A binder for this site has to cover a greasy patch, made of tryptophan, isoleucine, leucine and alanine on a mostly helical surface, while coping with the aspartates, arginines and amides around it. The target is a RelE/StbE family mRNA interferase toxin from a Rudanella type II toxin-antitoxin system, possibly one domain of it, and the binder is a nanobody. All structures and outcomes here are computed predictions, untested by experiment.

Target sequence: MQYTIAWTENARDEIRAILDYMLDHWEDGVTNRLADEIQKVADQLSAFPYLGIQHERYSSLRLIRVKPYYRLLYTVVEEKKEVLILNVLDTRQQ

Starting nanobody: QVQLQESGGGLVQAGGSLRLSCAASGSISSFPSVGWYRQAPGKQREFVAISILFYIKYAGSVKGRFTISRDNAKNTVYLQMNSLEPEDTAVYYCNVYKSGVSYWGQGTQVTVSA

This is the structural model for those sequences.
Amino acid sequence: MQYTIAWTENARDEIRAILDYMLDHWEDGVTNRLADEIQKVADQLSAFPYLGIQHERYSSLRLIRVKPYYRLLYTVVEEKKEVLILNVLDTRQQ
Amino acid sequence: QVQLQESGGGLVQAGGSLRLSCAASGSISSFPSVGWYRQAPGKQREFVAISILFYIKYAGSVKGRFTISRDNAKNTVYLQMNSLEPEDTAVYYCNVYKSGVSYWGQGTQVTVSA
């Protein structure tokens, strides 16, 4: 059984800001590659919702890497069979 | 491999509407990025509209008049063009991106007469 992927409005806004910036400053190819990587990770989570590493402080939250330097912060809502993406984090801004 | 075929172009008077279609040989629900570009005679190809995941962007010159959409059941990408102007005259190209590869259609001619 596959889980549905949902994105909070905050996570959607973060993706929009990243993509908008990249489309303004980079060739479409770079932006398309990032979108492809995000989709691949979302598909992996749909099949394997617990693939990400547990957050150090909040055990219900998980992190998974998106190449080249992003992470998705998410939680699994078992009642809905849903992976809820909360944030898109830039690992360079740790 | 993905093959794309545009259709729906033609001649229309200014103020008119056209709906372009782009039929794909693969499932468009698996393409994170789909878009439309156009090239007028003597000009470089220019961006018109793109749908990347849940982000949609339009070129300033078409914003508010054009709408990109997808129909996953028909495996088709659309460009609804309203309030057409002579400056919209161009060959319109569909583009999709998947797994490191960008695919392009052959184009469909749109001509807007004054």

Numbering is sequential along each chain, without an antibody scheme. At the outset, the binder's CDR2 lays I52, L53, F54 and Y55 across the greasy patch, and its K57 pairs with target D24. CDR1 and CDR3 meet the more polar stretch around target N32 and D36.

## Candidate 1: Y97I

In the binder's CDR3, Y97 lies against target N32 and D36. Swapping it for isoleucine is predicted to be harmful. I97 reaches only N32, and binder L53 leaves target A35, although the backbone of binder G100 gains a hydrogen bond to D36. A short, branched side chain probably covers this polar surface less well than the ring. The starting design remains the current lead.

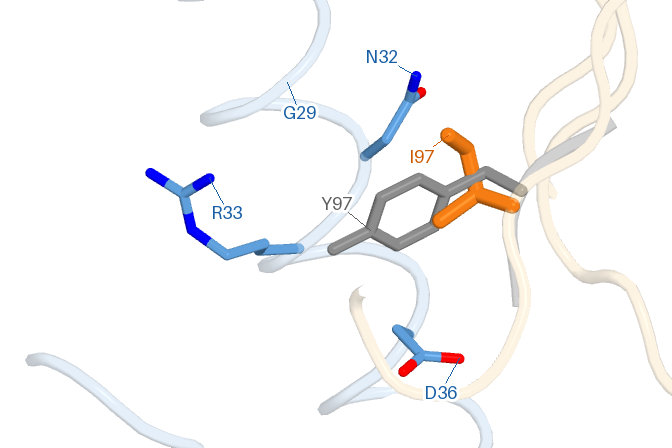
Y97I near target N32 and D36, with the old side chain in gray, the new one in orange and target residues in blue. The close-ups each come from a single predicted structure, whose polar contacts are dashed; the text counts only contacts that most of the models share.

## Candidate 2: P32V

Binder P32, in CDR1, rests on target A35 and D36. With valine here the modelled interface improves, and this becomes the current lead. V32 touches the same residues, while binder I52 gains target N32, binder K57 gains target L23, and binder S99 loses its backbone hydrogen bond to D36. Releasing proline's backbone constraint may let the loops settle better while keeping a small nonpolar group over A35.

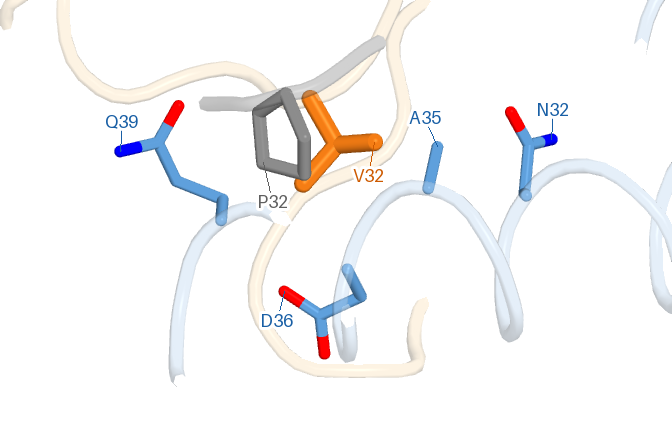
P32V beside target N32, A35, D36 and Q39.

## Candidate 3: Y97R

This swap puts arginine where binder Y97 meets target N32 and D36. The modelled interface deteriorates. R97 does form a salt bridge with D36, but binder S33 loses its hydrogen bond to target N32, and binder I52 comes away from T31 and N32. An exposed ion pair, competing with water, probably cannot repay that disturbance.

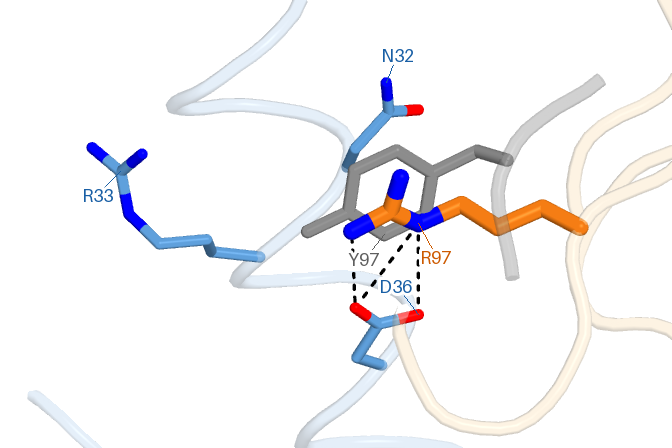
Y97R with target N32, R33 and D36.

## Candidate 4: I52L and F54M

Both swaps are in CDR2. Binder I52 touches target L19, T31, N32 and A35, while F54 sits against W7, R12 and I15 and makes a backbone hydrogen bond to R16. The pair is predicted to be very harmful. L52 keeps only L19 and A35, and M54 retains the ring's neighbours but loses the hydrogen bond. Both replacements are hydrophobic, so shape seems to matter, though the blame cannot be divided.

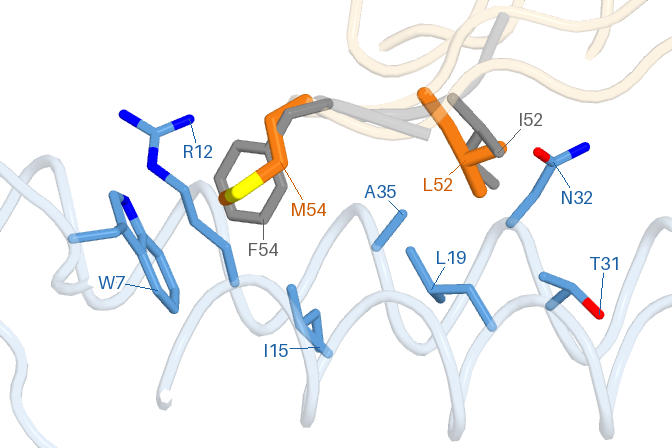
I52L and F54M among target W7, R12, I15, L19, T31, N32 and A35.

## Candidate 5: L53M and S99D

Binder L53 contacts target L19, A35 and I38, whereas S99 in CDR3 now has no steady partner. Together the swaps are predicted to be helpful, and the current lead takes both. M53 keeps the leucine's contacts and adds W7 and I15. D99 has no steady partner either, and binder K57 loses a salt bridge to target D20. Methionine's longer, flexible reach into the greasy patch is a plausible explanation, but its effect is not separated from that of D99.

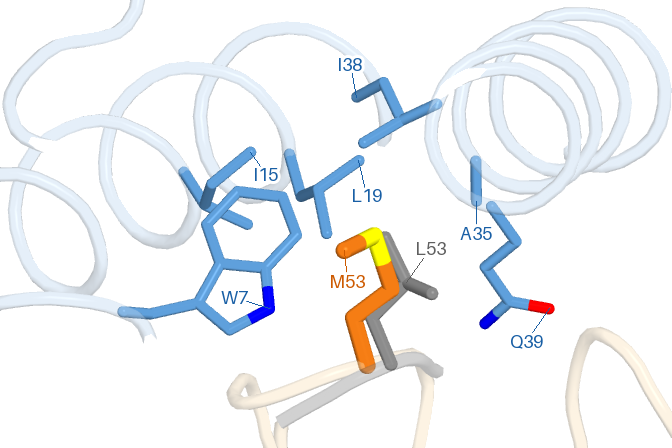
L53M among target W7, I15, L19, A35, I38 and Q39.

## Candidate 6: S33A

The swap removes the hydroxyl of binder S33, in CDR1, which hydrogen-bonds to target N32. The modelled interface deteriorates. A33 only grazes N32. Binder V32 leaves target A35 and D36, and I52 leaves L19, while binder F31 moves onto I38 and Q39. That hydrogen bond may help hold CDR1 in register.

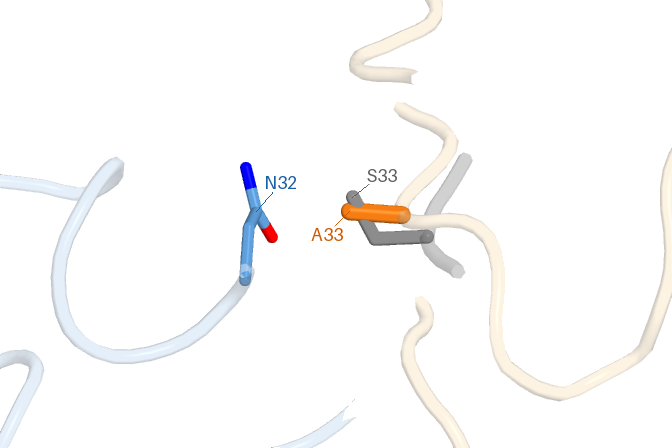
S33A next to target N32.

## Candidate 7: Y97V

In the current lead, binder Y97 touches only target N32. Valine in its place is predicted to be harmful. V97 still meets N32, but binder V32 slips off A35 and D36, and the framework residue Y37 loses a hydrogen bond to target D28. Since isoleucine and arginine also fared worse, the ring may be supporting the surrounding arrangement beyond its own contact.

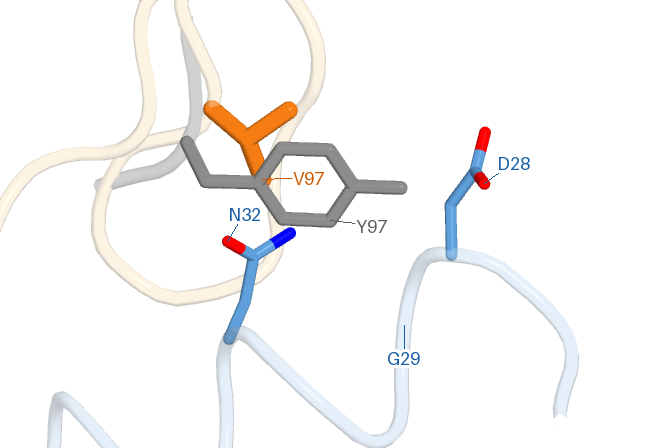
Y97V near target D28, G29 and N32.

## Candidate 8: V32P and M53L

These swaps restore the starting residues while keeping D99. Binder V32 touches target N32, A35 and D36, and M53 spans W7, I15, L19, A35 and I38. The modelled interface deteriorates. The proline misses target N32 and the leucine misses W7, although binder Y97 gains target R33 and the D99 backbone bonds to D36. This suggests that D99 alone cannot sustain the earlier gains, without showing which reversal costs more.

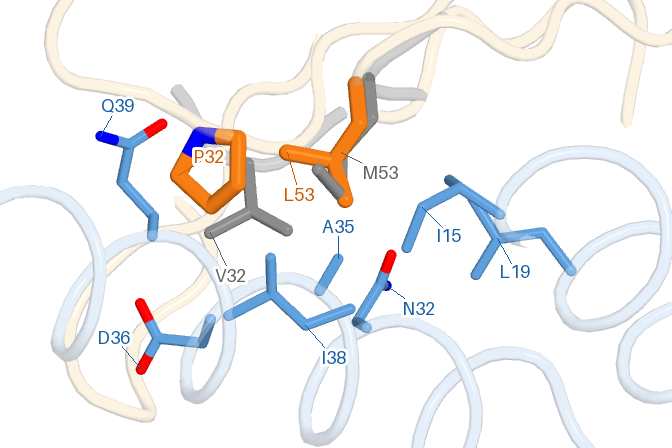
V32P and M53L with target I15, L19, N32, A35, D36, I38 and Q39.

## Candidate 9: S33K and I52T

Binder S33 hydrogen-bonds to target N32, and I52 lies across L19, T31, N32 and A35. Replacing them with lysine and threonine is predicted to be severely harmful. The nanobody has no reliable placement, so there are no new contacts to interpret. A long charged chain at the serine site and a hydroxyl beside L19 could each be responsible.

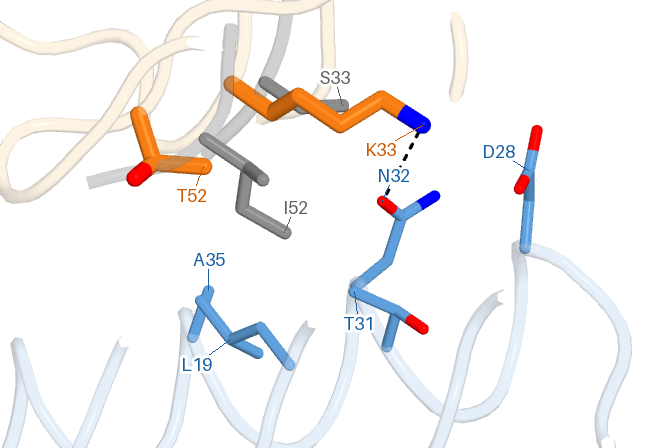
S33K and I52T with target L19, D28, T31, N32 and A35.

## Candidate 10: S33R and I52V

Here arginine and valine replace the same binder residues, the serine bonded to target N32 and the isoleucine spanning L19 to A35. The modelled interface deteriorates. The binder's R33 forms a salt bridge with target D28, but V52 holds only L19, which binder M53 no longer touches. The new charge pair apparently fails to offset the lost hydrogen bond and thinner packing, though neither swap is tested alone.

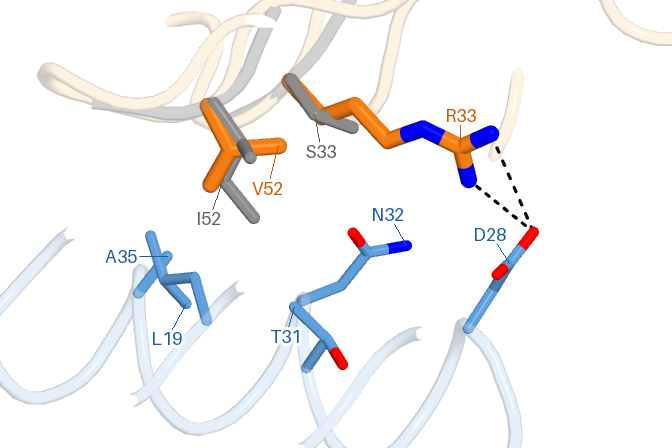
S33R and I52V beside target L19, D28, T31, N32 and A35.

## Candidate 11: F54L

Binder F54 nestles against target W7, R12, I15 and R16, with a backbone hydrogen bond to R16. Leucine is predicted to be harmful here. L54 makes only glancing contact with R12, and the damage spreads: binder M53 loses W7 and I15, and I52 loses L19. The broad ring probably anchors this end of CDR2 in a way that a smaller aliphatic group cannot.

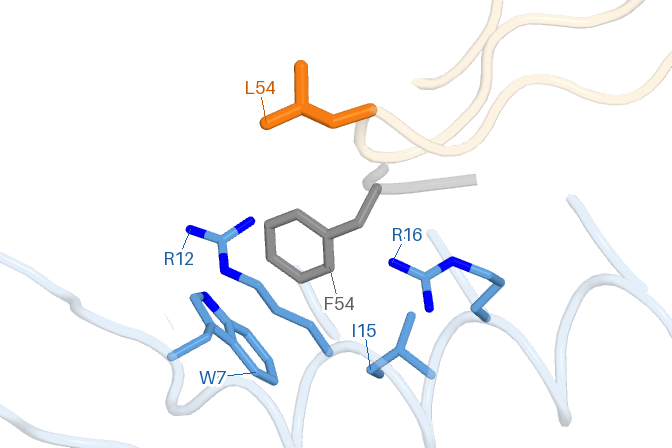
F54L facing target W7, R12, I15 and R16.

## Candidate 12: F54Y

This swap adds a hydroxyl to the binder ring that lies among target W7, R12, I15 and R16. The modelled interface deteriorates. Y54 keeps most of the packing and the backbone bond, and even hydrogen-bonds to W7, but binder M53 loses its contact with W7. The hydroxyl may crowd that corner or be costly to strip of water, although the contacts give no clear answer.

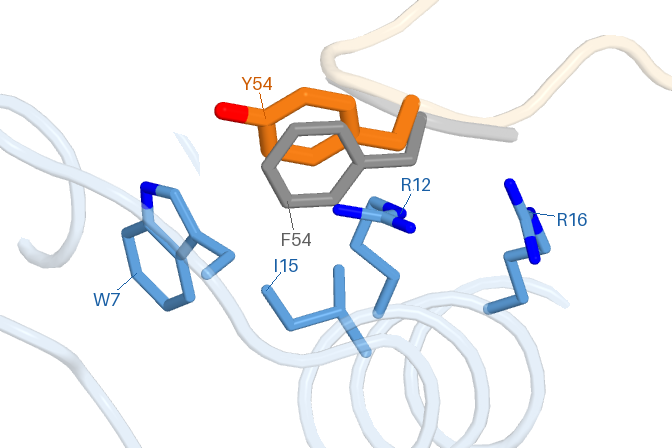
F54Y against target W7, R12, I15 and R16.

## Candidate 13: V32N

Asparagine replaces binder V32, which touches target N32, A35 and D36. The swap is predicted to be harmful. The new amide hydrogen-bonds to D36 and the A35 backbone and touches Q39, yet binder I52 leaves target T31, N32 and A35 and picks up L23. Satisfying the amide seems to shift the nanobody away from the packing that valine allows.

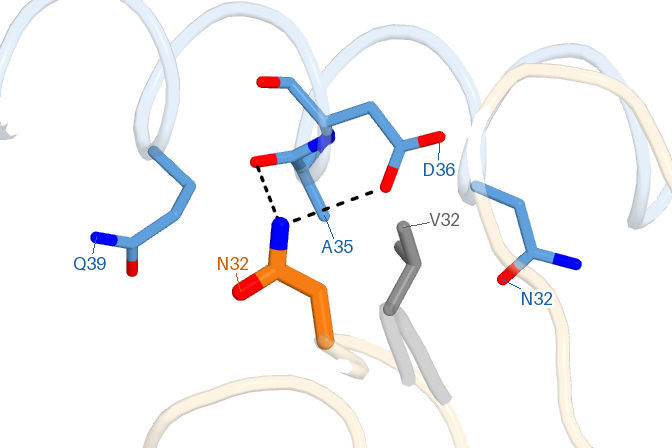
V32N with target N32, A35, D36 and Q39.

## Candidate 14: S33Y

Binder S33, the hydrogen-bond partner of target N32, becomes tyrosine. The modelled interface deteriorates sharply. The ring leans on N32 without bonding to it, binder I52 loses T31 and N32, and binder V32 trades D36 for Q39. Bulk probably wedges the surfaces apart. Taken with the alanine result, this suggests the position needs both small size and a polar tip.

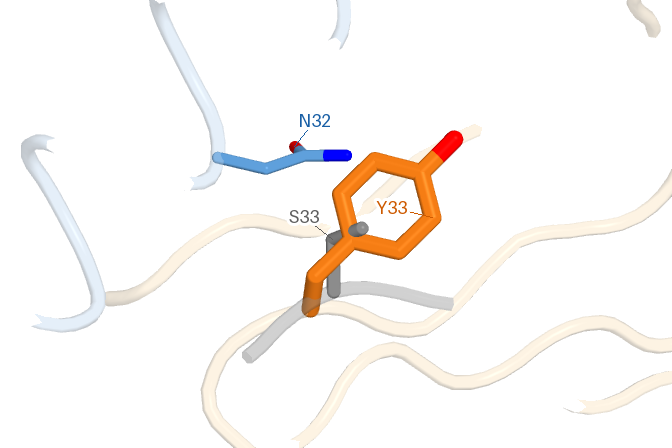
S33Y beside target N32.

## Candidate 15: Y55L

In CDR2, binder Y55 covers target R16, L19, D20 and L23 and hydrogen-bonds to D20. Leucine is predicted to be helpful, and it joins the current lead. L55 keeps R16, L19 and D20 but gives up L23 and the hydrogen bond. Binder I50 now reaches L23, and K57 regains its salt bridge with D20. The smaller side chain may make room for its neighbours. That bridge also appeared with F54L and F54Y, so it is unlikely to be the whole explanation.

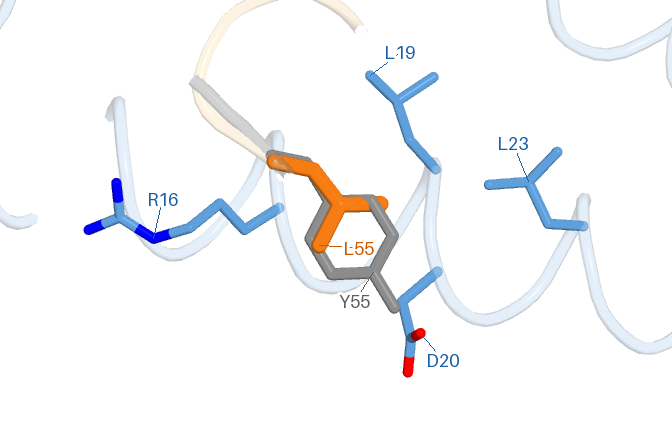
Y55L along target R16, L19, D20 and L23.

## Candidate 16: K57D

Binder K57, in CDR2, lies along target D20 and L23 and forms salt bridges with D20 and D24. With the charge reversed, the modelled interface deteriorates. D57 sits close to both target aspartates, and binder L55 loses R16. Repulsion in place of attraction is the likely cause.

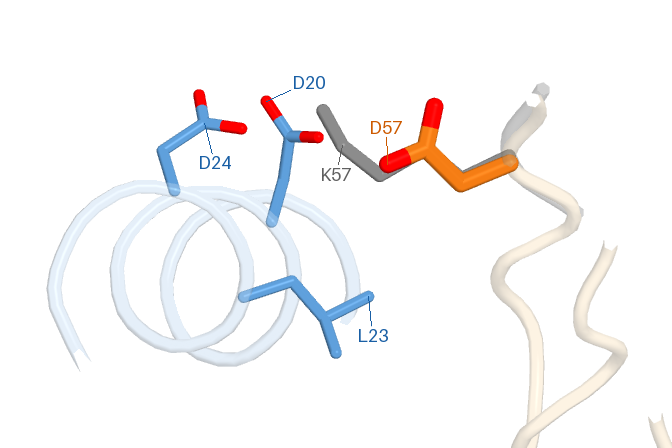
K57D near target D20, L23 and D24.

## Candidate 17: I50F and M53L

Binder I50, in CDR2, touches target L23, while M53 reaches W7, I15, L19, A35, I38 and Q39. This combination is predicted to be very harmful. F50 still meets only L23, and L53 falls short of W7 and Q39. Binder K57 also loses L23, and L55 loses R16. The ring may crowd its neighbours while the leucine underfills the patch, but their shares are unknown.

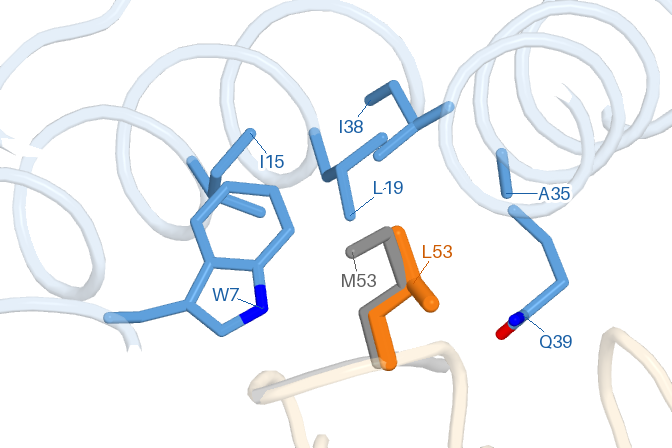
M53L among target W7, I15, L19, A35, I38 and Q39.

## Candidate 18: M53L and F54E

Binder M53 stretches from target W7 to Q39, and F54 lies against W7, R12, I15 and R16. With leucine and glutamate in their places, the modelled interface deteriorates greatly. E54 forms a salt bridge with R12 but loses the ring's other contacts, and L53 retains only L19, A35 and I38. Neither now covers W7 or I15, probably a larger loss than an ion pair can repay.

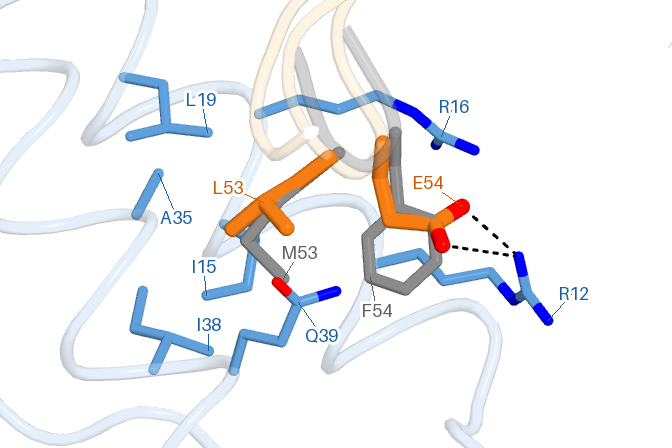
M53L and F54E with target R12, I15, R16, L19, A35, I38 and Q39.

## What this target wants

The best design is candidate 15, carrying P32V, L53M, Y55L and S99D. Its modelled interface is confidently placed and far better than the starting one.

Final nanobody: QVQLQESGGGLVQAGGSLRLSCAASGSISSFVSVGWYRQAPGKQREFVAISIMFLIKYAGSVKGRFTISRDNAKNTVYLQMNSLEPEDTAVYYCNVYKDGVSYWGQGTQVTVSA

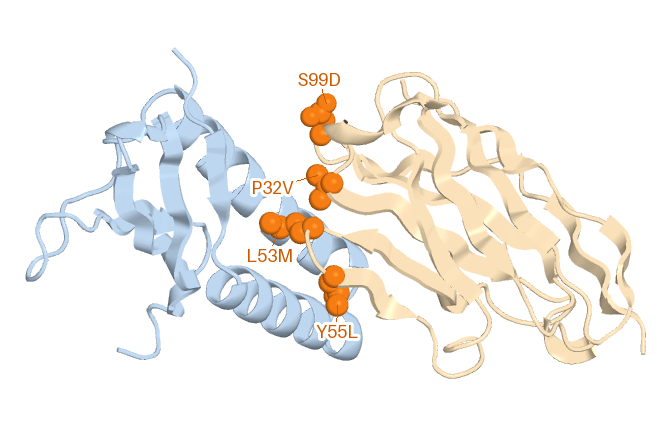
The whole final complex, with the target in pale blue, the binder in pale orange and side chains that differ from the start as orange spheres.

The predictions favor a well-fitted hydrophobic CDR2 over target W7, I15, L19, L23, A35 and I38. Binder position 54 does best with phenylalanine, and 55 prefers leucine to tyrosine. Isoleucines at 50 and 52 and a long, flexible methionine at 53 also belong to the favored set, though these were only varied alongside other swaps.

Around that core, the predictions favor a small nonpolar valine at binder position 32, a serine at 33 to hydrogen-bond with target N32, a tyrosine at 97, and a positive charge at 57 facing target D20 and D24. Framework Y37 adds a hydrogen bond to target D28, while D99 has no demonstrated role.

They argue against bulk at binder position 33, an acid at 57, and replacing the rings at 54 and 97. Above all, they discourage giving up close packing for a new salt bridge or hydrogen bond, a trade that repeatedly leaves the modelled interface worse.